# A nanobody against a Pseudomonas DUF4274 protein

A helical phenylalanine near the C-terminus marks this site on the DUF4274 domain-containing protein from Pseudomonas. Around it lie other nonpolar helix residues and loops rich in acidic side chains.

Target sequence: MEEPDLTPLILDVIREHLESATPADWHAYADGSNYSDNQPGLKWLLDQPSLEVATALTIYWNLGAAWYVAFEHVEQVDDAETFEMLRLIETRVQNGFYQGRSIWFDPMQSESARPDDYPDQPVNRPVPPAMLQVVNGTEYYDQELVQSEYDDGLPLHVSQRIHDLFDSL

Starting nanobody: DVQLQASGGGSVQAGGSLRLSCVASQNISSIYEMGWYRQVPGSQRERVALIVLGFTSYAGSVEGRFTISRDNAKNSIYLQMNNLKPEDSAVYYCRALDGKEYWGQGTQVTVSS

Computed backbone of the complex, before any changes:
Amino acid sequence: MEEPDLTPLILDVIREHLESATPADWHAYADGSNYSDNQPGLKWLLDQPSLEVATALTIYWNLGAAWYVAFEHVEQVDDAETFEMLRLIETRVQNGFYQGRSIWFDPMQSESARPDDYPDQPVNRPVPPAMLQVVNGTEYYDQELVQSEYDDGLPLHVSQRIHDLFDSL
Amino acid sequence: DVQLQASGGGSVQAGGSLRLSCVASQNISSIYEMGWYRQVPGSQRERVALIVLGFTSYAGSVEGRFTISRDNAKNSIYLQMNNLKPEDSAVYYCRALDGKEYWGQGTQVTVSS
Repeated sequence: MEEPDLTPLILDVIREHLESATPADWHAYADGSNYSDNQPGLKWLLDQPSLEVATALTIYWNLGAAWYVAFEHVEQVDDAETFEMLRLIETRVQNGFYQGRSIWFDPMQSESARPDDYPDQPVNRPVPPAMLQVVNGTEYYDQELVQSEYDDGLPLHVSQRIHDLFDSL
Repeated sequence: DVQLQASGGGSVQAGGSLRLSCVASQNISSIYEMGWYRQVPGSQRERVALIVLGFTSYAGSVEGRFTISRDNAKNSIYLQMNNLKPEDSAVYYCRALDGKEYWGQGTQVTVSS
């Protein structure tokens, strides 16, 4: 029995969506993604200079930055890839790489991951102050609306295309 | 090369539960396609559950009863099997696709009526 490789097919669907999507769609994807899997779509977003600072910060905290304050060096962690992604985001936020500032965001008011999620974690390397900033955009993320129009951070029609790939097995 | 070790099989009465584990020899955070398969002697290997880039899919015969999950920190995937039936009896194999196909050695599940 030969099993098809679904990974490149699903990645093509996701990339097609992200390349034509709006900043709000990117933010919904960042908020709704399964961060345990370190999705290639998130890595693609992080490479875009037009990414909203609010979205970059959402990815940063959802990757578990509050847990990683205990560690200074990559040799101390089990997940080196996530550690390096966190450091990359810090560098790019600090250097002004991300240019979008339309979406309002306060890390301490997030309904997702927050800086205070691990209060007992020793702080051996605090996050840079830039990662704690409030982004004073005029557009507010509506988590209830996103939950009704998106599935795992993808518009329903995009999610359906992915499900159709599984059904074609 | 990825080595996979499946465990957690055993004997259980119908209606019971088991949780299978598959531990990889290396970090799985960049292995985006993994799954569970099963085989009864004399039959072809059957796909049971897939997890691909965070999306899951199940065989119709197990949907609603089985749940695939992964924990990258433990380099593991799992199959939670609830409400087991005698027809679920098989050797269960985990699979990873990372340029190449890698298979675990399997773990026996036996469900008695």

All structures and binding outcomes here are computed, not measured. Numbering is sequential along each chain and follows no antibody scheme. Changes are always in the binder, and each design is compared with the parent sequence, the best one so far.

## 1. Ser30→Pro, Tyr32→Pro, Leu97→Val

Q: In CDR1, Ser30 has no lasting contact and Tyr32 rests on target Thr7 and Pro40. CDR3's Leu97 meets target Asp5. What do two prolines and a valine do?

A: Predicted binding is weaker. Pro32 loses target Pro40 and Val97 only grazes Asp5, so reduced packing may be responsible.

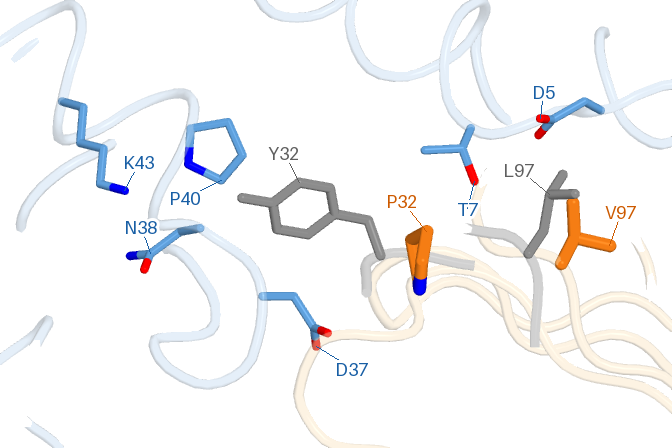
Tyr32→Pro and Leu97→Val near target Asp5, Thr7 and Pro40, with old side chains gray, new ones orange and target residues blue. Throughout, dashed lines are the polar contacts of just the one model drawn; the description keeps to bonds found in a majority of the models.

## 2. Gly54→Gln, Phe55→Tyr, Arg95→Trp

Q: In CDR2, Gly54's backbone hydrogen-bonds to target Asp37, and Phe55 covers target Ile10, Ile14, Leu154, Ile162 and Phe166. CDR3's Arg95 touches target Glu3. What if all three grow?

A: The design is predicted to bind far worse. No reliable arrangement emerges, leaving the cause unresolved.

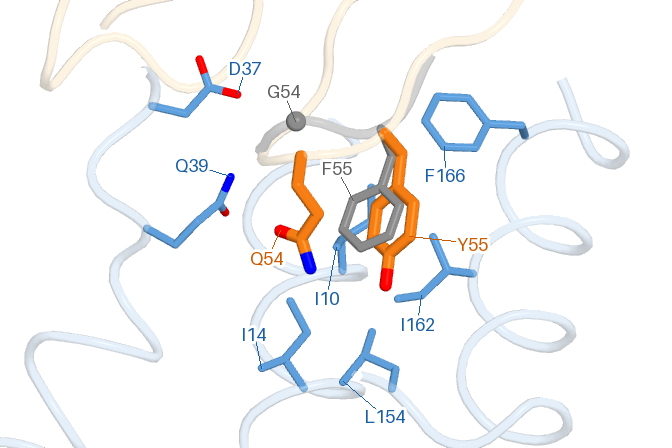
Phe55→Tyr and Gly54→Gln overlaid on the parent's pose, near target Ile10, Asp37 and Phe166.

## 3. Tyr32→Phe

Q: Tyr32 lies against target Thr7 and Pro40. What happens without its hydroxyl?

A: Predicted binding weakens. The ring keeps both contacts, but binder Glu33 loses a hydrogen bond to target Thr7, suggesting an indirect role for the hydroxyl.

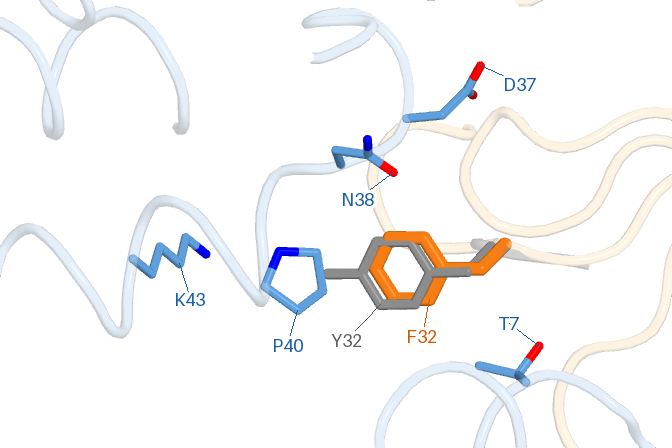
Tyr32→Phe beside target Thr7 and Pro40.

## 4. Glu33→Gln

Q: CDR1's Glu33 hydrogen-bonds to target Thr7 and the backbone of Leu6 and Thr7, close to negatively charged Asp5. How does a neutral amide fare?

A: It is predicted to bind better, and this becomes the parent sequence. Gln33 bonds to the target backbone at Pro4 and Leu6, while binder Arg95 gains a salt bridge with target Glu3. The amide probably helps by removing repulsion and supplying a hydrogen-bond donor.

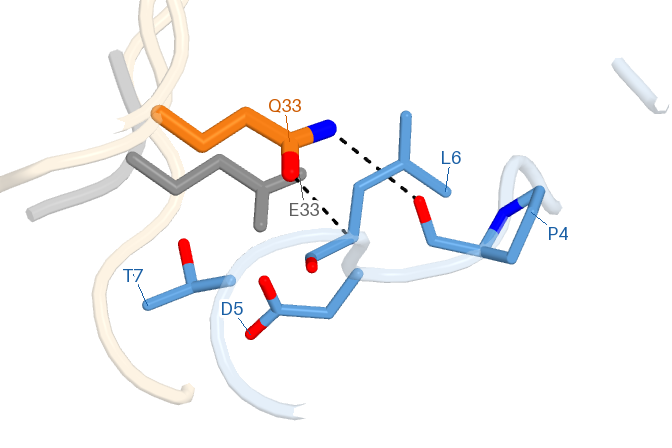
Glu33→Gln with target Pro4, Asp5, Leu6 and Thr7.

## 5. Tyr32→Thr, Phe55→Ile

Q: Tyr32 touches target Thr7 and Pro40, and Phe55 touches target Ile10, Leu154, Ile162 and Phe166. What if branched side chains replace both rings?

A: The result is weaker predicted binding. Thr32 hydrogen-bonds to target Thr7 but loses Pro40, and Ile55 reaches only Ile162 and Phe166. The smaller residues probably bury less nonpolar surface.

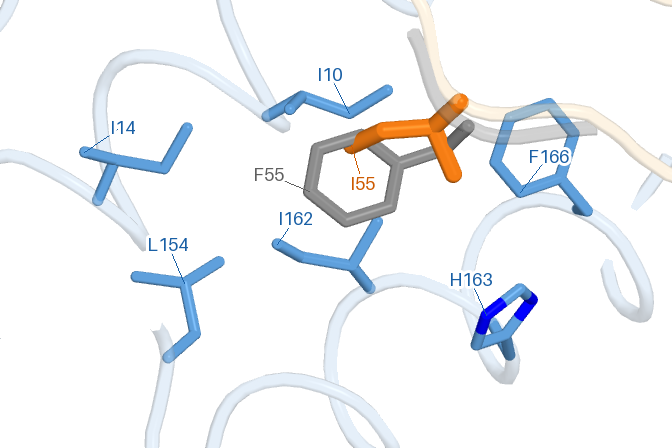
Phe55→Ile with target Ile10, Ile162 and Phe166.

## 6. Leu50→Ile, Gly54→Val, Phe55→Ile

Q: Leu50 and Phe55 share target Phe166, while Gly54 bonds to target Asp37. How does CDR2 take three beta-branched residues?

A: Predicted binding is far weaker, with no dependable placement on the target. Branching next to the backbone may distort the loop, but no single change can be blamed.

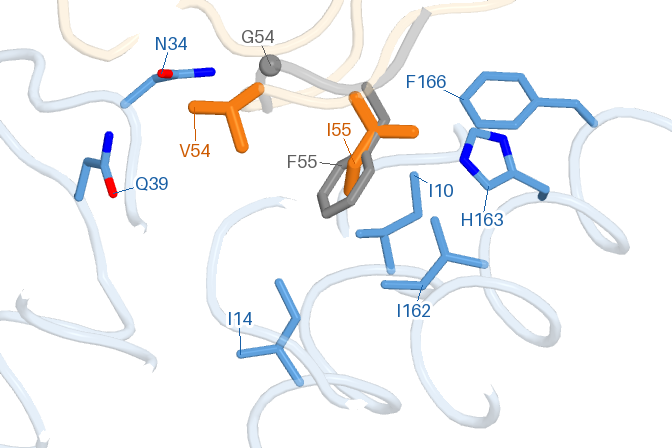
Phe55→Ile and Gly54→Val near target Asn34, Ile162 and Phe166.

## 7. Ser30→Pro, Gly54→His

Q: Ser30 has no regular partner, and Gly54 offers target Asp37 only its backbone. What do proline and histidine bring?

A: Predicted binding is stronger, and both enter the parent sequence. His54 keeps the backbone bond, lies against target Asn34 and Asp37, and hydrogen-bonds to Asp37 and Asp152. Binder Leu53 also reaches Asp37, while Pro30 makes no lasting contact. A ring that donates hydrogen bonds plausibly suits these acidic loops.

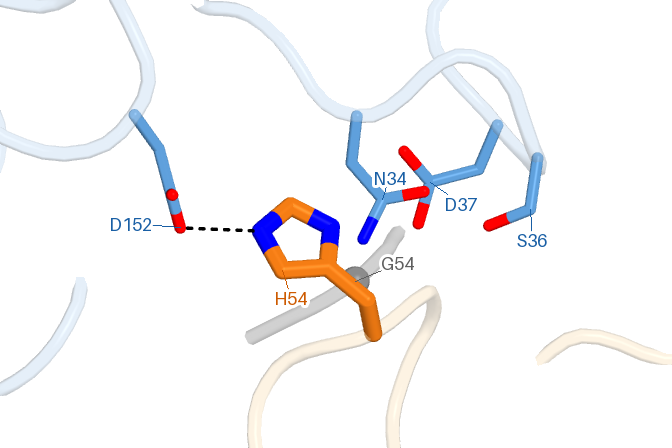
Gly54→His among target Asn34, Asp37 and Asp152.

## 8. Phe55→Tyr

Q: Phe55 now sits on target Ile10, Ile162 and Phe166. Does adding a hydroxyl matter?

A: Predicted binding is about the same, so the parent sequence stays. Tyr55 keeps those partners and adds target His163, while binder Leu53 loses target Leu11. Either ring seems to fit.

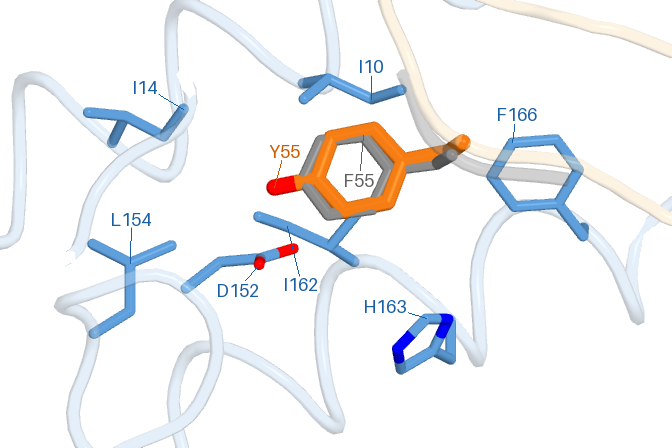
Phe55→Tyr with target Ile10, Ile162, His163 and Phe166.

## 9. His54→Gly

Q: His54 engages target Asn34, Asp37 and Asp152. What if glycine returns while Pro30 remains?

A: This design is predicted to bind worse. Gly54 only brushes target Asp37, and binder Leu53 loses that contact. The reversal isolates histidine's contribution to design 7.

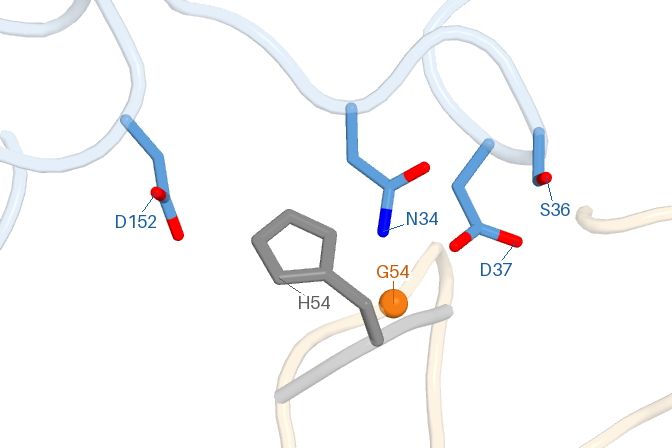
His54→Gly near target Asn34, Asp37 and Asp152.

## 10. Tyr32→Arg, Phe55→Met

Q: Tyr32 meets target Thr7, and Phe55 meets target Ile10, Ile162 and Phe166. How do flexible chains compare?

A: They give weaker predicted binding. Both keep the same partners, so contacts explain little, although binder Leu53 slips off target Leu11.

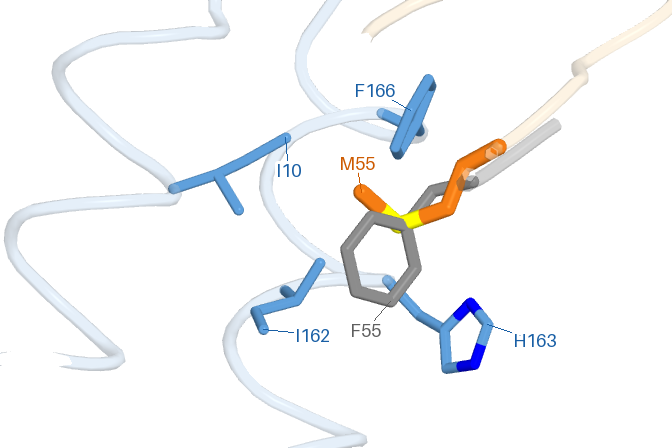
Phe55→Met against target Ile10, Ile162 and Phe166.

## 11. Gln33→Lys, Leu50→Gly, Phe55→Tyr

Q: Gln33 bonds to the target backbone at Pro4 and Leu6, while Leu50 and Phe55 touch target Phe166. What follows from changing all three?

A: Far weaker binding is predicted, without a trustworthy complex. Since Tyr55 alone is tolerated, suspicion falls on losing the amide, the leucine's packing, or both.

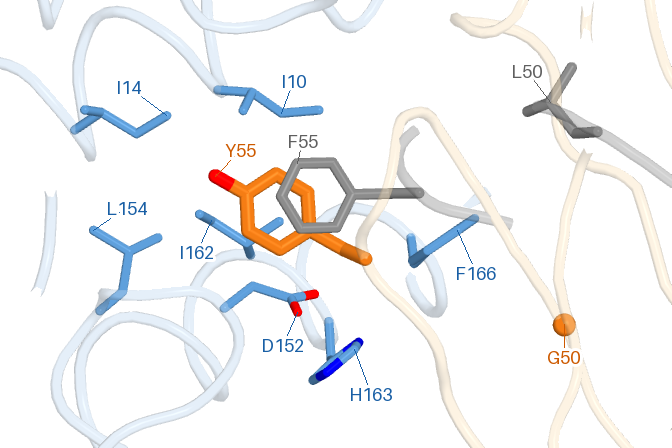
Phe55→Tyr and Leu50→Gly near target Ile10, Ile162 and Phe166.

## 12. Asp98→His

Q: CDR3's Asp98 has no consistent target contact. What does histidine do there?

A: Predicted binding is essentially unchanged, and the parent sequence stands. His98 just skims target Asp5, perhaps too lightly to matter, and binder Tyr32 leaves target Thr7.

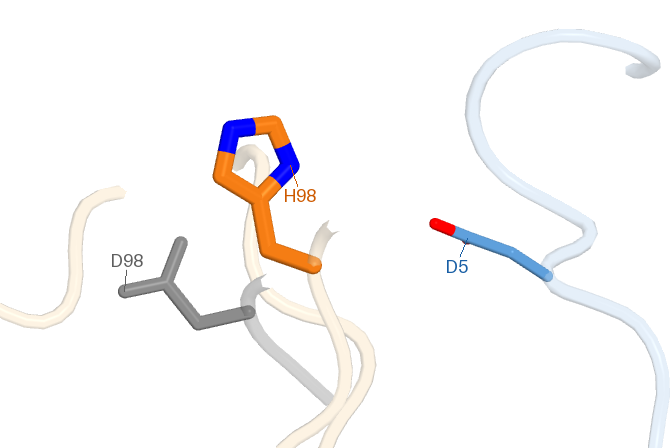
Asp98→His near target Asp5.

## 13. Phe55→Tyr, Leu97→Tyr

Q: Phe55 covers target Ile10, Ile162 and Phe166, and Leu97 touches target Asp5. What about tyrosine at both?

A: The pair is predicted to bind worse, though the contacts stay the same and offer no explanation. Design 8 makes Tyr97 the likelier cause.

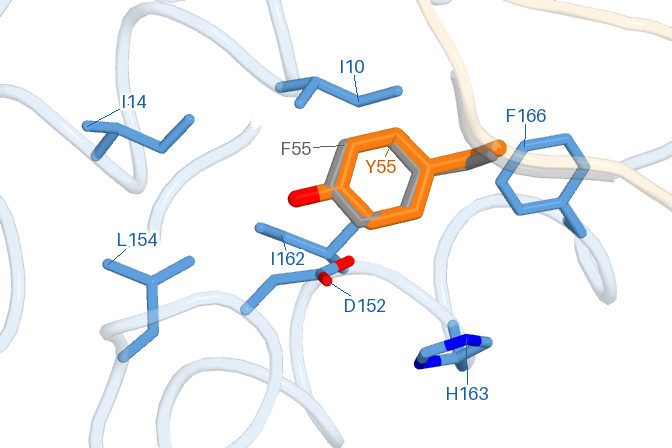
Phe55→Tyr beside target Ile10, Ile162 and Phe166.

## 14. Gln33→Thr, Val52→Asp

Q: Gln33 bonds to the target backbone, and CDR2's Val52 nestles among target Leu6, Thr7, Ile10 and Phe166. How do threonine and aspartate fare?

A: Predicted binding is much weaker, and no clear binding geometry remains. Burying a charge among nonpolar residues is probably costly, and threonine may be too short to replace glutamine's bonds.

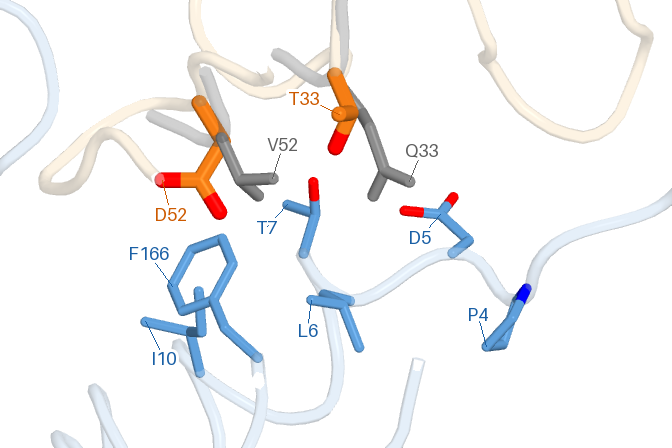
Val52→Asp and Gln33→Thr overlaid on the parent's pose, near target Pro4, Leu6, Ile10 and Phe166.

## 15. Leu53→Glu

Q: CDR2's Leu53 lies against target Thr7, Ile10, Leu11 and Asp37. What does glutamate do here?

A: The design is predicted to bind far worse and cannot be placed reliably. A carboxylate likely suits neither the nonpolar helix face nor target Asp37's negative charge.

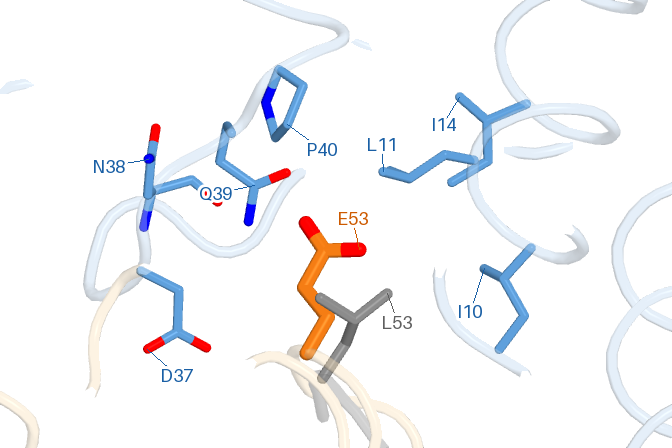
Leu53→Glu with target Ile10, Leu11 and Asp37.

## 16. Ile31→Glu, Phe55→Tyr, Asp98→His

Q: CDR1's Ile31 and CDR3's Asp98 lack stable contacts, while Phe55 rests on target Ile10, Ile162 and Phe166. How do these changes combine?

A: Together they make predicted binding stronger, and all three join the parent sequence. Glu31 touches target Thr7 and makes a backbone hydrogen bond to it, as binder Tyr32 loses that contact. Tyr55 adds target His163, and His98 grazes Asp5. Those two changes are neutral separately, which suggests Glu31 or a combined effect, but Glu31 is not tested alone.

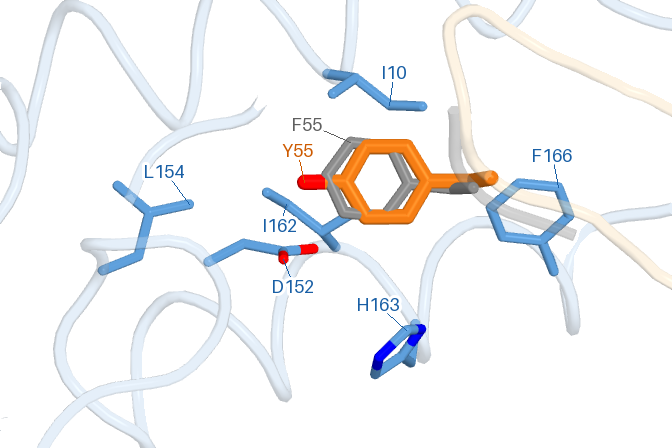
Phe55→Tyr among target Ile10, Ile162, His163 and Phe166.

## 17. Tyr55→Asn

Q: Tyr55 spans target Ile10, Ile162, His163 and Phe166. What happens with a small amide?

A: Predicted binding becomes far weaker. Asn55 retains only target Phe166, probably being too short and polar to cover this patch.

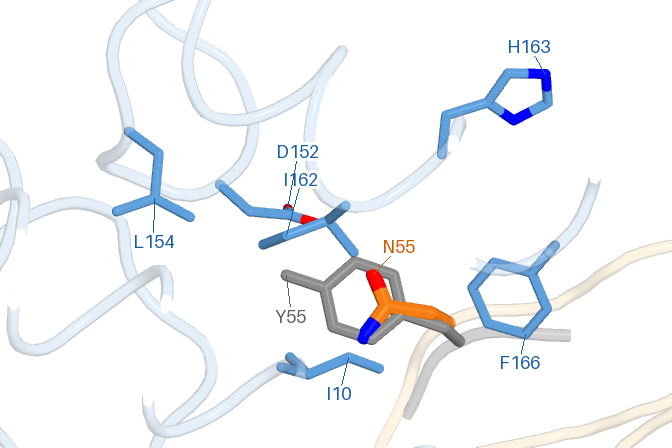
Tyr55→Asn with target Ile10, Ile162, His163 and Phe166.

## The final design

Design 16 is the best overall and is predicted to bind far better than the start, with a confidently modelled interface. It carries Ser30→Pro, Ile31→Glu, Glu33→Gln, Gly54→His, Phe55→Tyr and Asp98→His.

Final sequence: DVQLQASGGGSVQAGGSLRLSCVASQNISPEYQMGWYRQVPGSQRERVALIVLHYTSYAGSVEGRFTISRDNAKNSIYLQMNNLKPEDSAVYYCRALHGKEYWGQGTQVTVSS

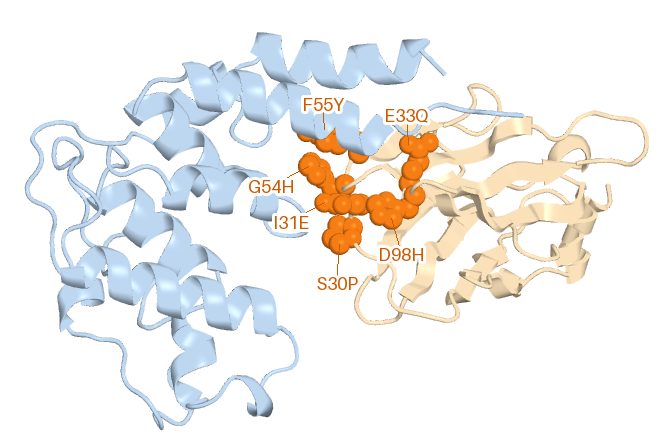
The final complex, with the target pale blue, the binder pale orange and side chains that differ from the start as orange spheres.

## What this target wants

The predictions favor a nonpolar CDR2 core: binder Leu50, Val52, Leu53 and either Phe or Tyr at 55, covering the target helices around Ile10 and Phe166. Beside it they favor hydrogen-bond donors, with binder His54 facing target Asp37 and Asp152, and neutral Gln33 meeting the target backbone near Asp5.

At the edges of the final model, binder Glu31 meets target Thr7, while framework Tyr37 and Arg47 join CDR3's Arg95 around target Glu3. None of these is tested individually.

The predictions disfavor an acidic residue at binder position 33 or 53, glycine at 54, asparagine at 55 and phenylalanine in place of Tyr32. Aspartate at 52, aliphatic residues at 55 and replacements for Leu50 or Leu97 also look unfavorable, though that evidence comes only from combined changes.